# A nanobody against ORF111

The target was ORF111 from the Stutzerimonas stutzeri subgroup.

Target sequence: MNAAYKIFTDCSSKEAAVKVAKRYFSTIGSEPSTLTIAPYHKGGFLIAGAIPISAHNWPEIIFEALSIAQNVGRAWVITGNIDEELDAWTSDSAISGVSSIQLQVVRTCA

Starting nanobody, numbered sequentially along the chain: QVQLVESGGGLVQVGGSLRLSCVVSGSGFSMAEVGWYRQAPGKRREMVADIDGPDNADYAGSVKGRFTISRDNAKKTSYLQMNNVKPEDTGVYYCRLGLDTDYWGQGTQVTVSS

All structures and binding outcomes described here were predicted by computation, and none was measured.

## CDR2 and the target's K6 and Y40

Step 1 made the replacement D52E in CDR2, where the aspartate had hydrogen-bonded to the target's Y40 and rested against K42. The variant far outperformed the starting design in silico and became the running best. E52 kept the Y40 bond, formed a salt bridge with the target's K6 and packed against F8 and W89. The extra methylene probably let the carboxylate reach the lysine while offering more surface to the aromatic rings.

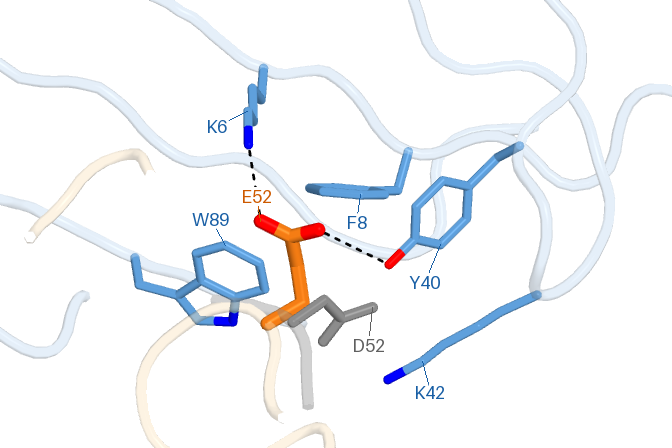
D52E is shown with the old side chain in gray, the new one in orange, and target residues K6, F8, Y40, K42 and W89 in blue. Each close-up shows one of several predicted models, with close polar atoms joined by dashes; only those that persist from model to model count as bonds in the text.

Step 2 tried S30N+G53R. In CDR1, S30 had hydrogen-bonded to the target's E85, lain against D87 and made a backbone bond with Q102, while G53 in CDR2 only grazed W89. The pair was predicted to be deleterious and was dropped. N30 added a hydrogen bond to D87, and R53 lay across the target's F8, W89 and S100, bonding to S99 and S100. However, the binder's E33 lost a bond to Y40 and E52 left W89, so the larger side chains may have disturbed their neighbours.

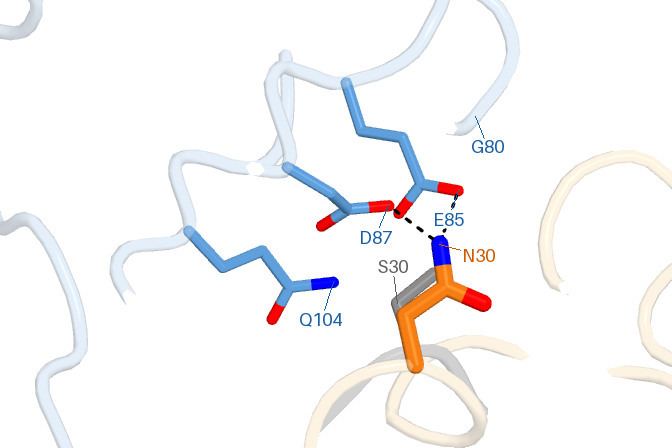
S30N is shown near target residues E85 and D87.

## The acidic face around the target's K42

Step 3 combined D50N+E52R, both in CDR2. D50 had formed a salt bridge with the target's K42, and E52 had engaged K6, F8, Y40 and W89. This design underperformed the running best badly in silico. No reliable complex was predicted, so its contacts were unknown. Removing two acids and placing an arginine near the target's lysines plausibly turned attraction into repulsion.

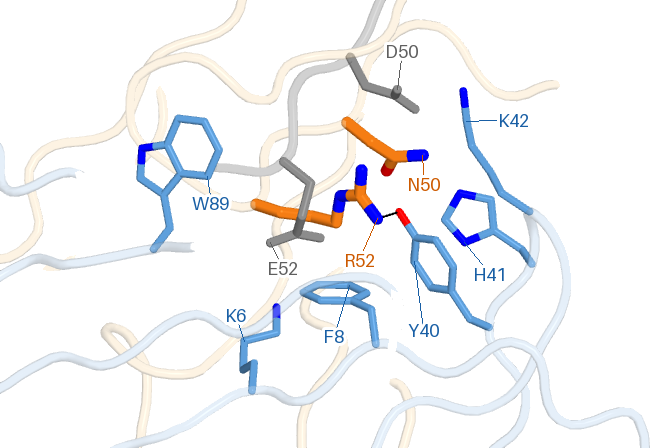
D50N+E52R is shown with target residues K6, Y40 and K42.

Step 4 tested S30R+E33D+D58S. S30 had contacted the target's E85, D87 and Q102; E33 in CDR1 had hydrogen-bonded to Y40 and H41 and paired with K42; D58 in CDR2 had leaned on K42. Together the replacements were predicted to be strongly deleterious, and the binder's placement became uncertain. An aspartate at 33 may have been too short to reach those partners, though either other change could have been responsible.

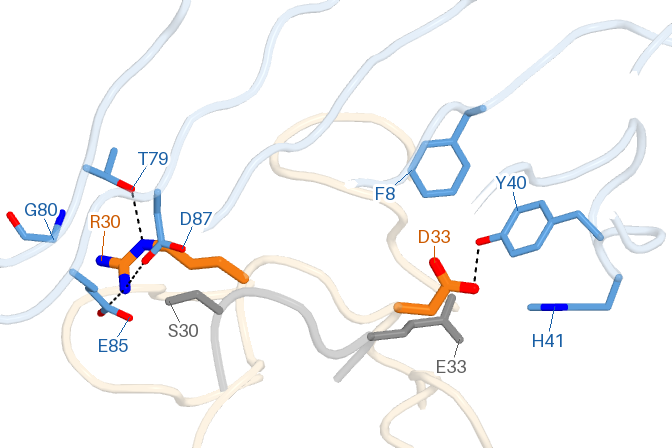
S30R+E33D is shown with target residues Y40, H41, E85 and D87.

Step 5 introduced S30R+P54F, replacing the serine beside the target's E85 and D87 and the CDR2 proline that sat on W89. In silico, the result fell far below the running best. R30 formed salt bridges with both target acids, and F54 packed against F8, W89 and Q102. Yet E52 lost W89, and the binder's framework residues N73 and A74 lost contacts with the target's T79 and G80. The added bulk may have shifted the binder, or the loop may have needed proline's rigidity.

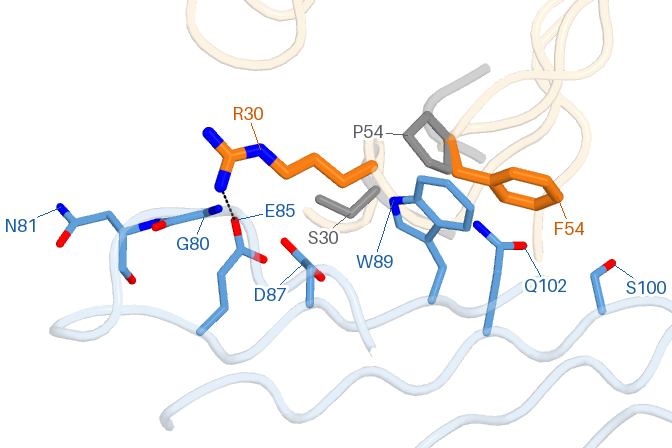
S30R+P54F is shown with target residues E85, D87, W89 and Q102.

Step 6 made E33L+N56Q. E33 had linked the target's Y40, H41 and K42, and N56 in CDR2 had a backbone hydrogen bond with K42. The prediction was heavily deleterious, with no dependable binding geometry. Leucine can supply neither the charge nor the side-chain hydrogen bonds of glutamate, which made it the likelier cause, although N56Q was not tested alone.

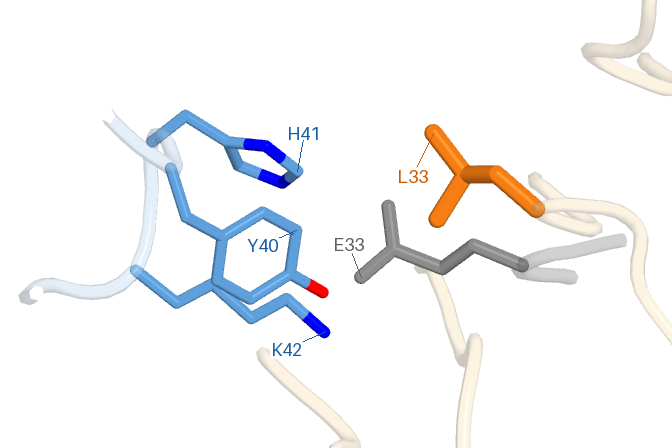
E33L is shown beside target residues Y40, H41 and K42.

Step 7 brought together E33P+P54V+D58L, at positions that had touched the target's Y40–K42 stretch, W89 and K42, respectively. The design underperformed by a wide margin in silico and could not be placed on the target with confidence. Losing two acids near K42 was a plausible cause, as was reshaping the loops by adding one proline and removing another.

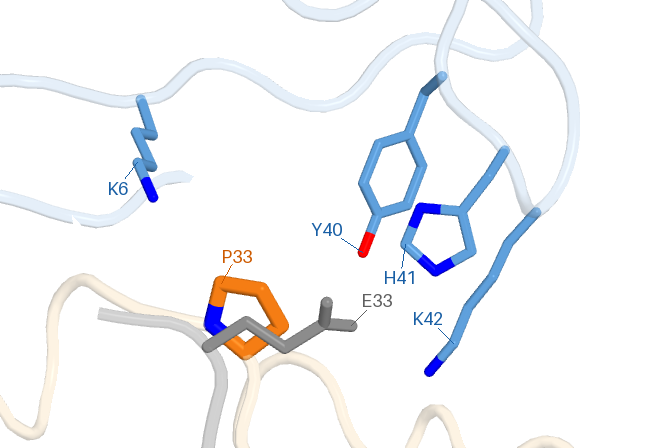
E33P is shown with target residues K6, Y40, H41 and K42.

## The strand surface and the target's W89

Step 8 tried M31F+G53H+D102T. M31 in CDR1 had packed against the target's A4, Y5, K6, Q102 and Q104, with a backbone bond to K6. G53 had skimmed W89, and the binder's D102 in CDR3 had no lasting contact. The combination was predicted to be beneficial, and all three replacements joined the running best.

F31 retained methionine's contacts and also reached the target's L103. H53 packed against W89 and Q102 and hydrogen-bonded to S100, while T102 stayed clear of the target. The binder's D55 gained contact with W89 as E52 traded W89 packing for Y40. The two new rings probably covered the strands more fully, but no single replacement could be credited.

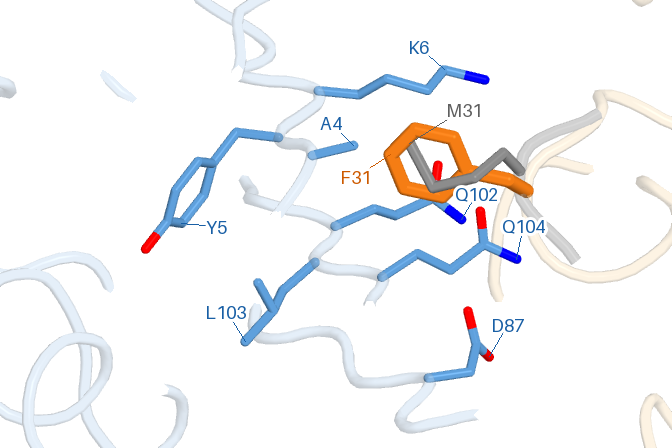
M31F is shown among target residues A4, Y5, K6, Q102, L103 and Q104.

Step 9 changed only the proline lying on the target's W89, with P54S. The variant severely underperformed the running best in silico. Serine made only glancing contact with W89, H53 came away from Q102, and D55 lost its packing and hydrogen bond with the target's S91. Proline probably both covered the tryptophan and held the loop in shape for its neighbours. That would also fit the poor designs carrying phenylalanine or valine here.

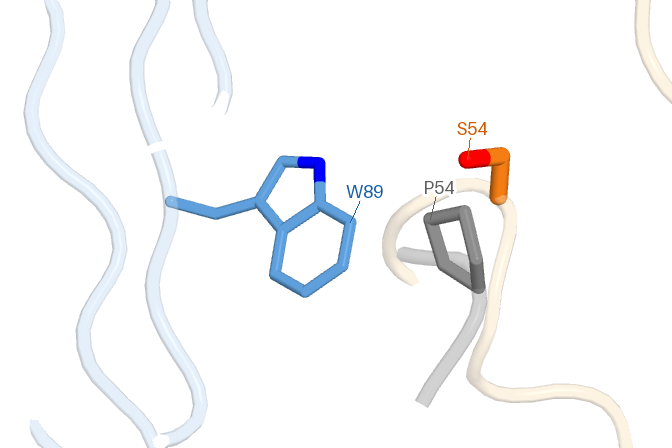
P54S is shown next to the target's W89.

## Around the target's K6 and K42

Step 10 made D50G, removing an aspartate that packed against the target's K42 and formed a salt bridge with it. The change was predicted to be neutral, and the running best kept D50. Glycine hardly reached K42, and E33 lost its hydrogen bond to Y40. The salt bridge at 50 thus appeared dispensable, perhaps because E33 also paired with that lysine. This pointed to E52R as the likelier problem in step 3.

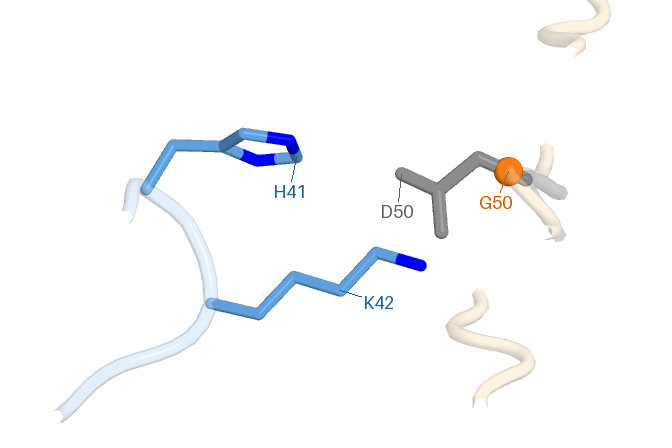
D50G is shown with target residues H41 and K42.

Step 11 tested F31E+H53N+A57W. F31 had covered the target's A4–K6 and Q102–Q104 strands, H53 had contacted W89, S100 and Q102, and A57 in CDR2 had brushed K42. The trio was predicted to be highly deleterious, and no trustworthy complex emerged. Trading both rings for polar side chains probably sacrificed packing, and tryptophan may have crowded the site.

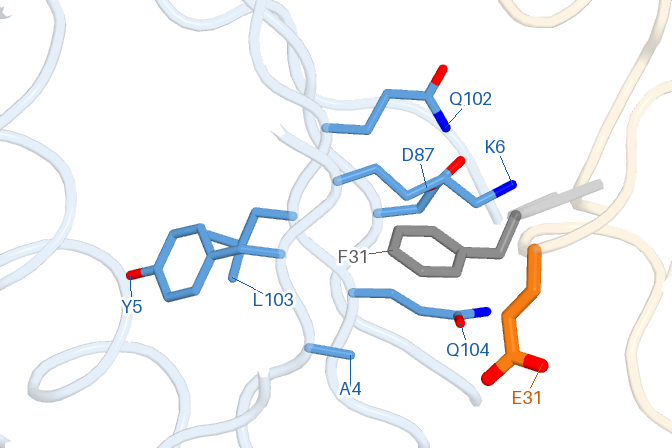
F31E is shown among target residues A4, Y5, K6, Q102, L103 and Q104.

Step 12 introduced D50L+E52L. D50 had paired with the target's K42, while E52 had paired with K6, packed against F8 and Y40, and hydrogen-bonded to Y40. In silico this design greatly underperformed, leaving the binding mode unresolved. Since glycine had been tolerated at 50, loss of the E52 carboxylate was the likelier explanation, although leucine's bulk at 50 could have contributed.

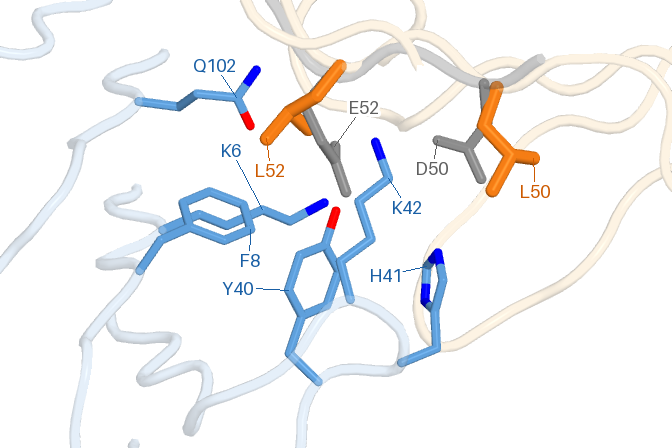
D50L+E52L is shown with target residues K6, F8, Y40 and K42.

Step 13 combined E33F+N56D. E33 had bonded to the target's Y40, H41 and K42, and N56 had hydrogen-bonded to K42 through backbone and side-chain atoms. A strongly deleterious effect was predicted, without a credible arrangement of the two proteins. Any attraction between D56 and K42 evidently did not compensate. Phenylalanine probably suited this polar site poorly, though the two replacements were not separated.

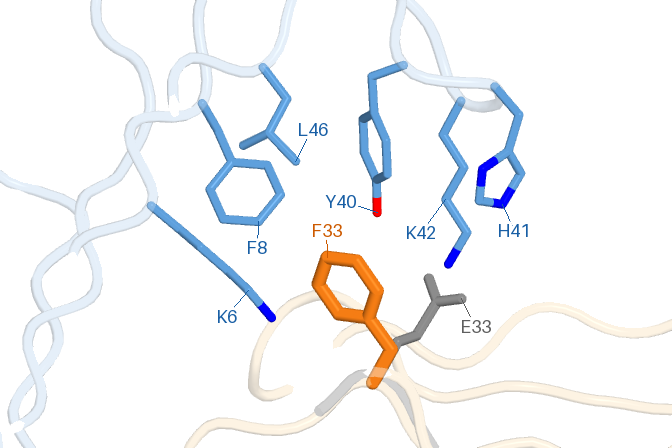
E33F is shown with target residues Y40, H41 and K42.

## The loops across the interface

Step 14 made V34I+D55V+G98D. D55 in CDR2 had rested on the target's W89 and S91 and hydrogen-bonded to S91; V34 in CDR1 and G98 in CDR3 had no persistent target contacts. The variant underperformed sharply in silico. V55 kept the packing but lost the hydrogen bond, I34 and D98 made no steady contacts, and D50 and E52 lost packing against K42 and Y40. The S91 bond, also lost in step 9, may have mattered, as may changes within the binder's own fold.

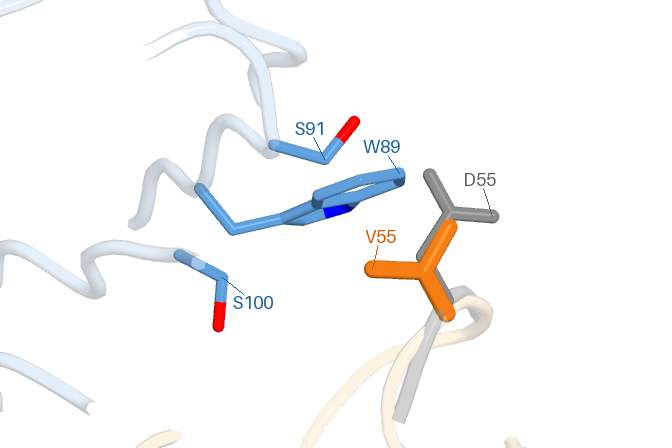
D55V is shown with target residues W89, S91 and S100.

Step 15 tried F31D alone, replacing the ring that lay across the target's A4–K6 and Q102–Q104. It was predicted to be severely deleterious, and the model found no convincing bound position. Methionine and phenylalanine had both been accommodated here, whereas both designs with an acid fared badly. The site therefore seemed to call for a large nonpolar side chain, despite the nearby K6.

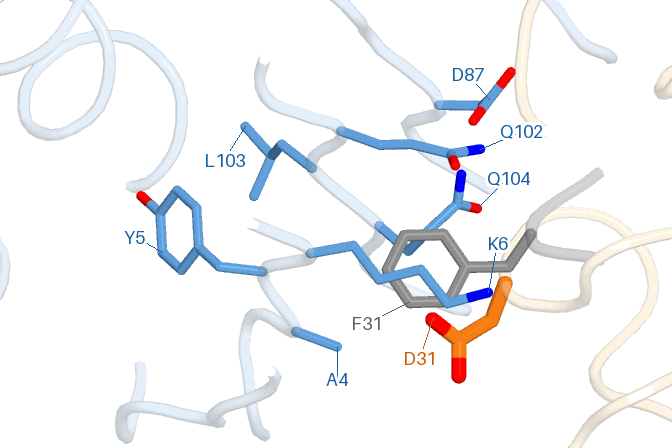
F31D is shown among target residues A4, Y5, K6, D87, Q102, L103 and Q104.

Step 16 tested A57T+L99D. A57 had lightly touched the target's K42, and the binder's L99 in CDR3 had made no consistent contact. The pair outperformed the running best in silico and was kept. T57 still only brushed K42, but D99 formed a salt bridge with the target's K6, and framework N73 gained packing against T79. A second acid beside K6 was the likeliest reason, although it was not isolated from A57T.

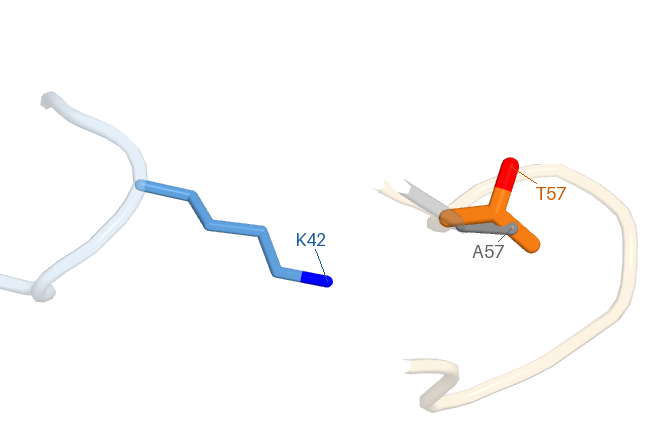
A57T is shown beside the target's K42.

## The whole interface

The best design overall carried M31F+D52E+G53H+A57T+L99D+D102T. It far outperformed the starting nanobody in silico, and its interface was predicted with confidence.

Final sequence: QVQLVESGGGLVQVGGSLRLSCVVSGSGFSFAEVGWYRQAPGKRREMVADIEHPDNTDYAGSVKGRFTISRDNAKKTSYLQMNNVKPEDTGVYYCRLGDDTTYWGQGTQVTVSS

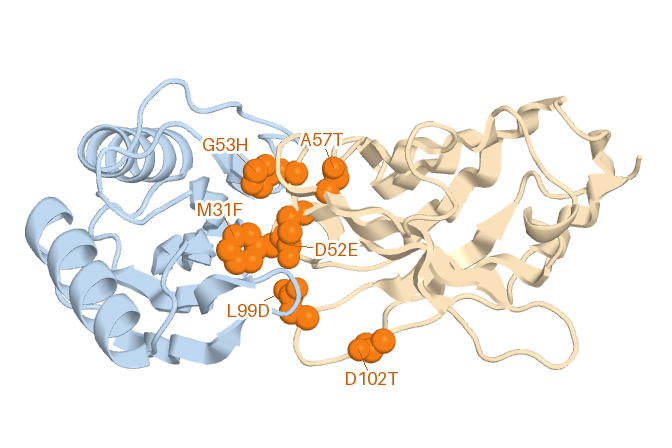
The final complex is shown with the target in pale blue, the binder in pale orange, and side chains that differ from the start as orange spheres.

The predictions favored acids well placed against the target's lysines. The clearest case was glutamate at binder position 52, reaching K6 and Y40, and aspartate at 99 probably helped at K6 too. Glutamate at 33 tied together the target's Y40, H41 and K42; every design replacing it fared badly, though each had other changes. The acid at 50 appeared optional.

On the target's strands, the predictions favored a large nonpolar residue at binder position 31 and proline at 54 against W89. The best design also had histidine at 53, an aspartate at 55 bonding to the target's S91, and a small serine at 30 beside E85 and D87.

They disfavored an acid at 31, loss of the proline at 54, and designs with a basic or nonpolar residue at 52. Combinations placing arginine at 30 or 53 also underperformed, even where they formed new contacts, so the predictions favored additions that left the surrounding interface largely intact.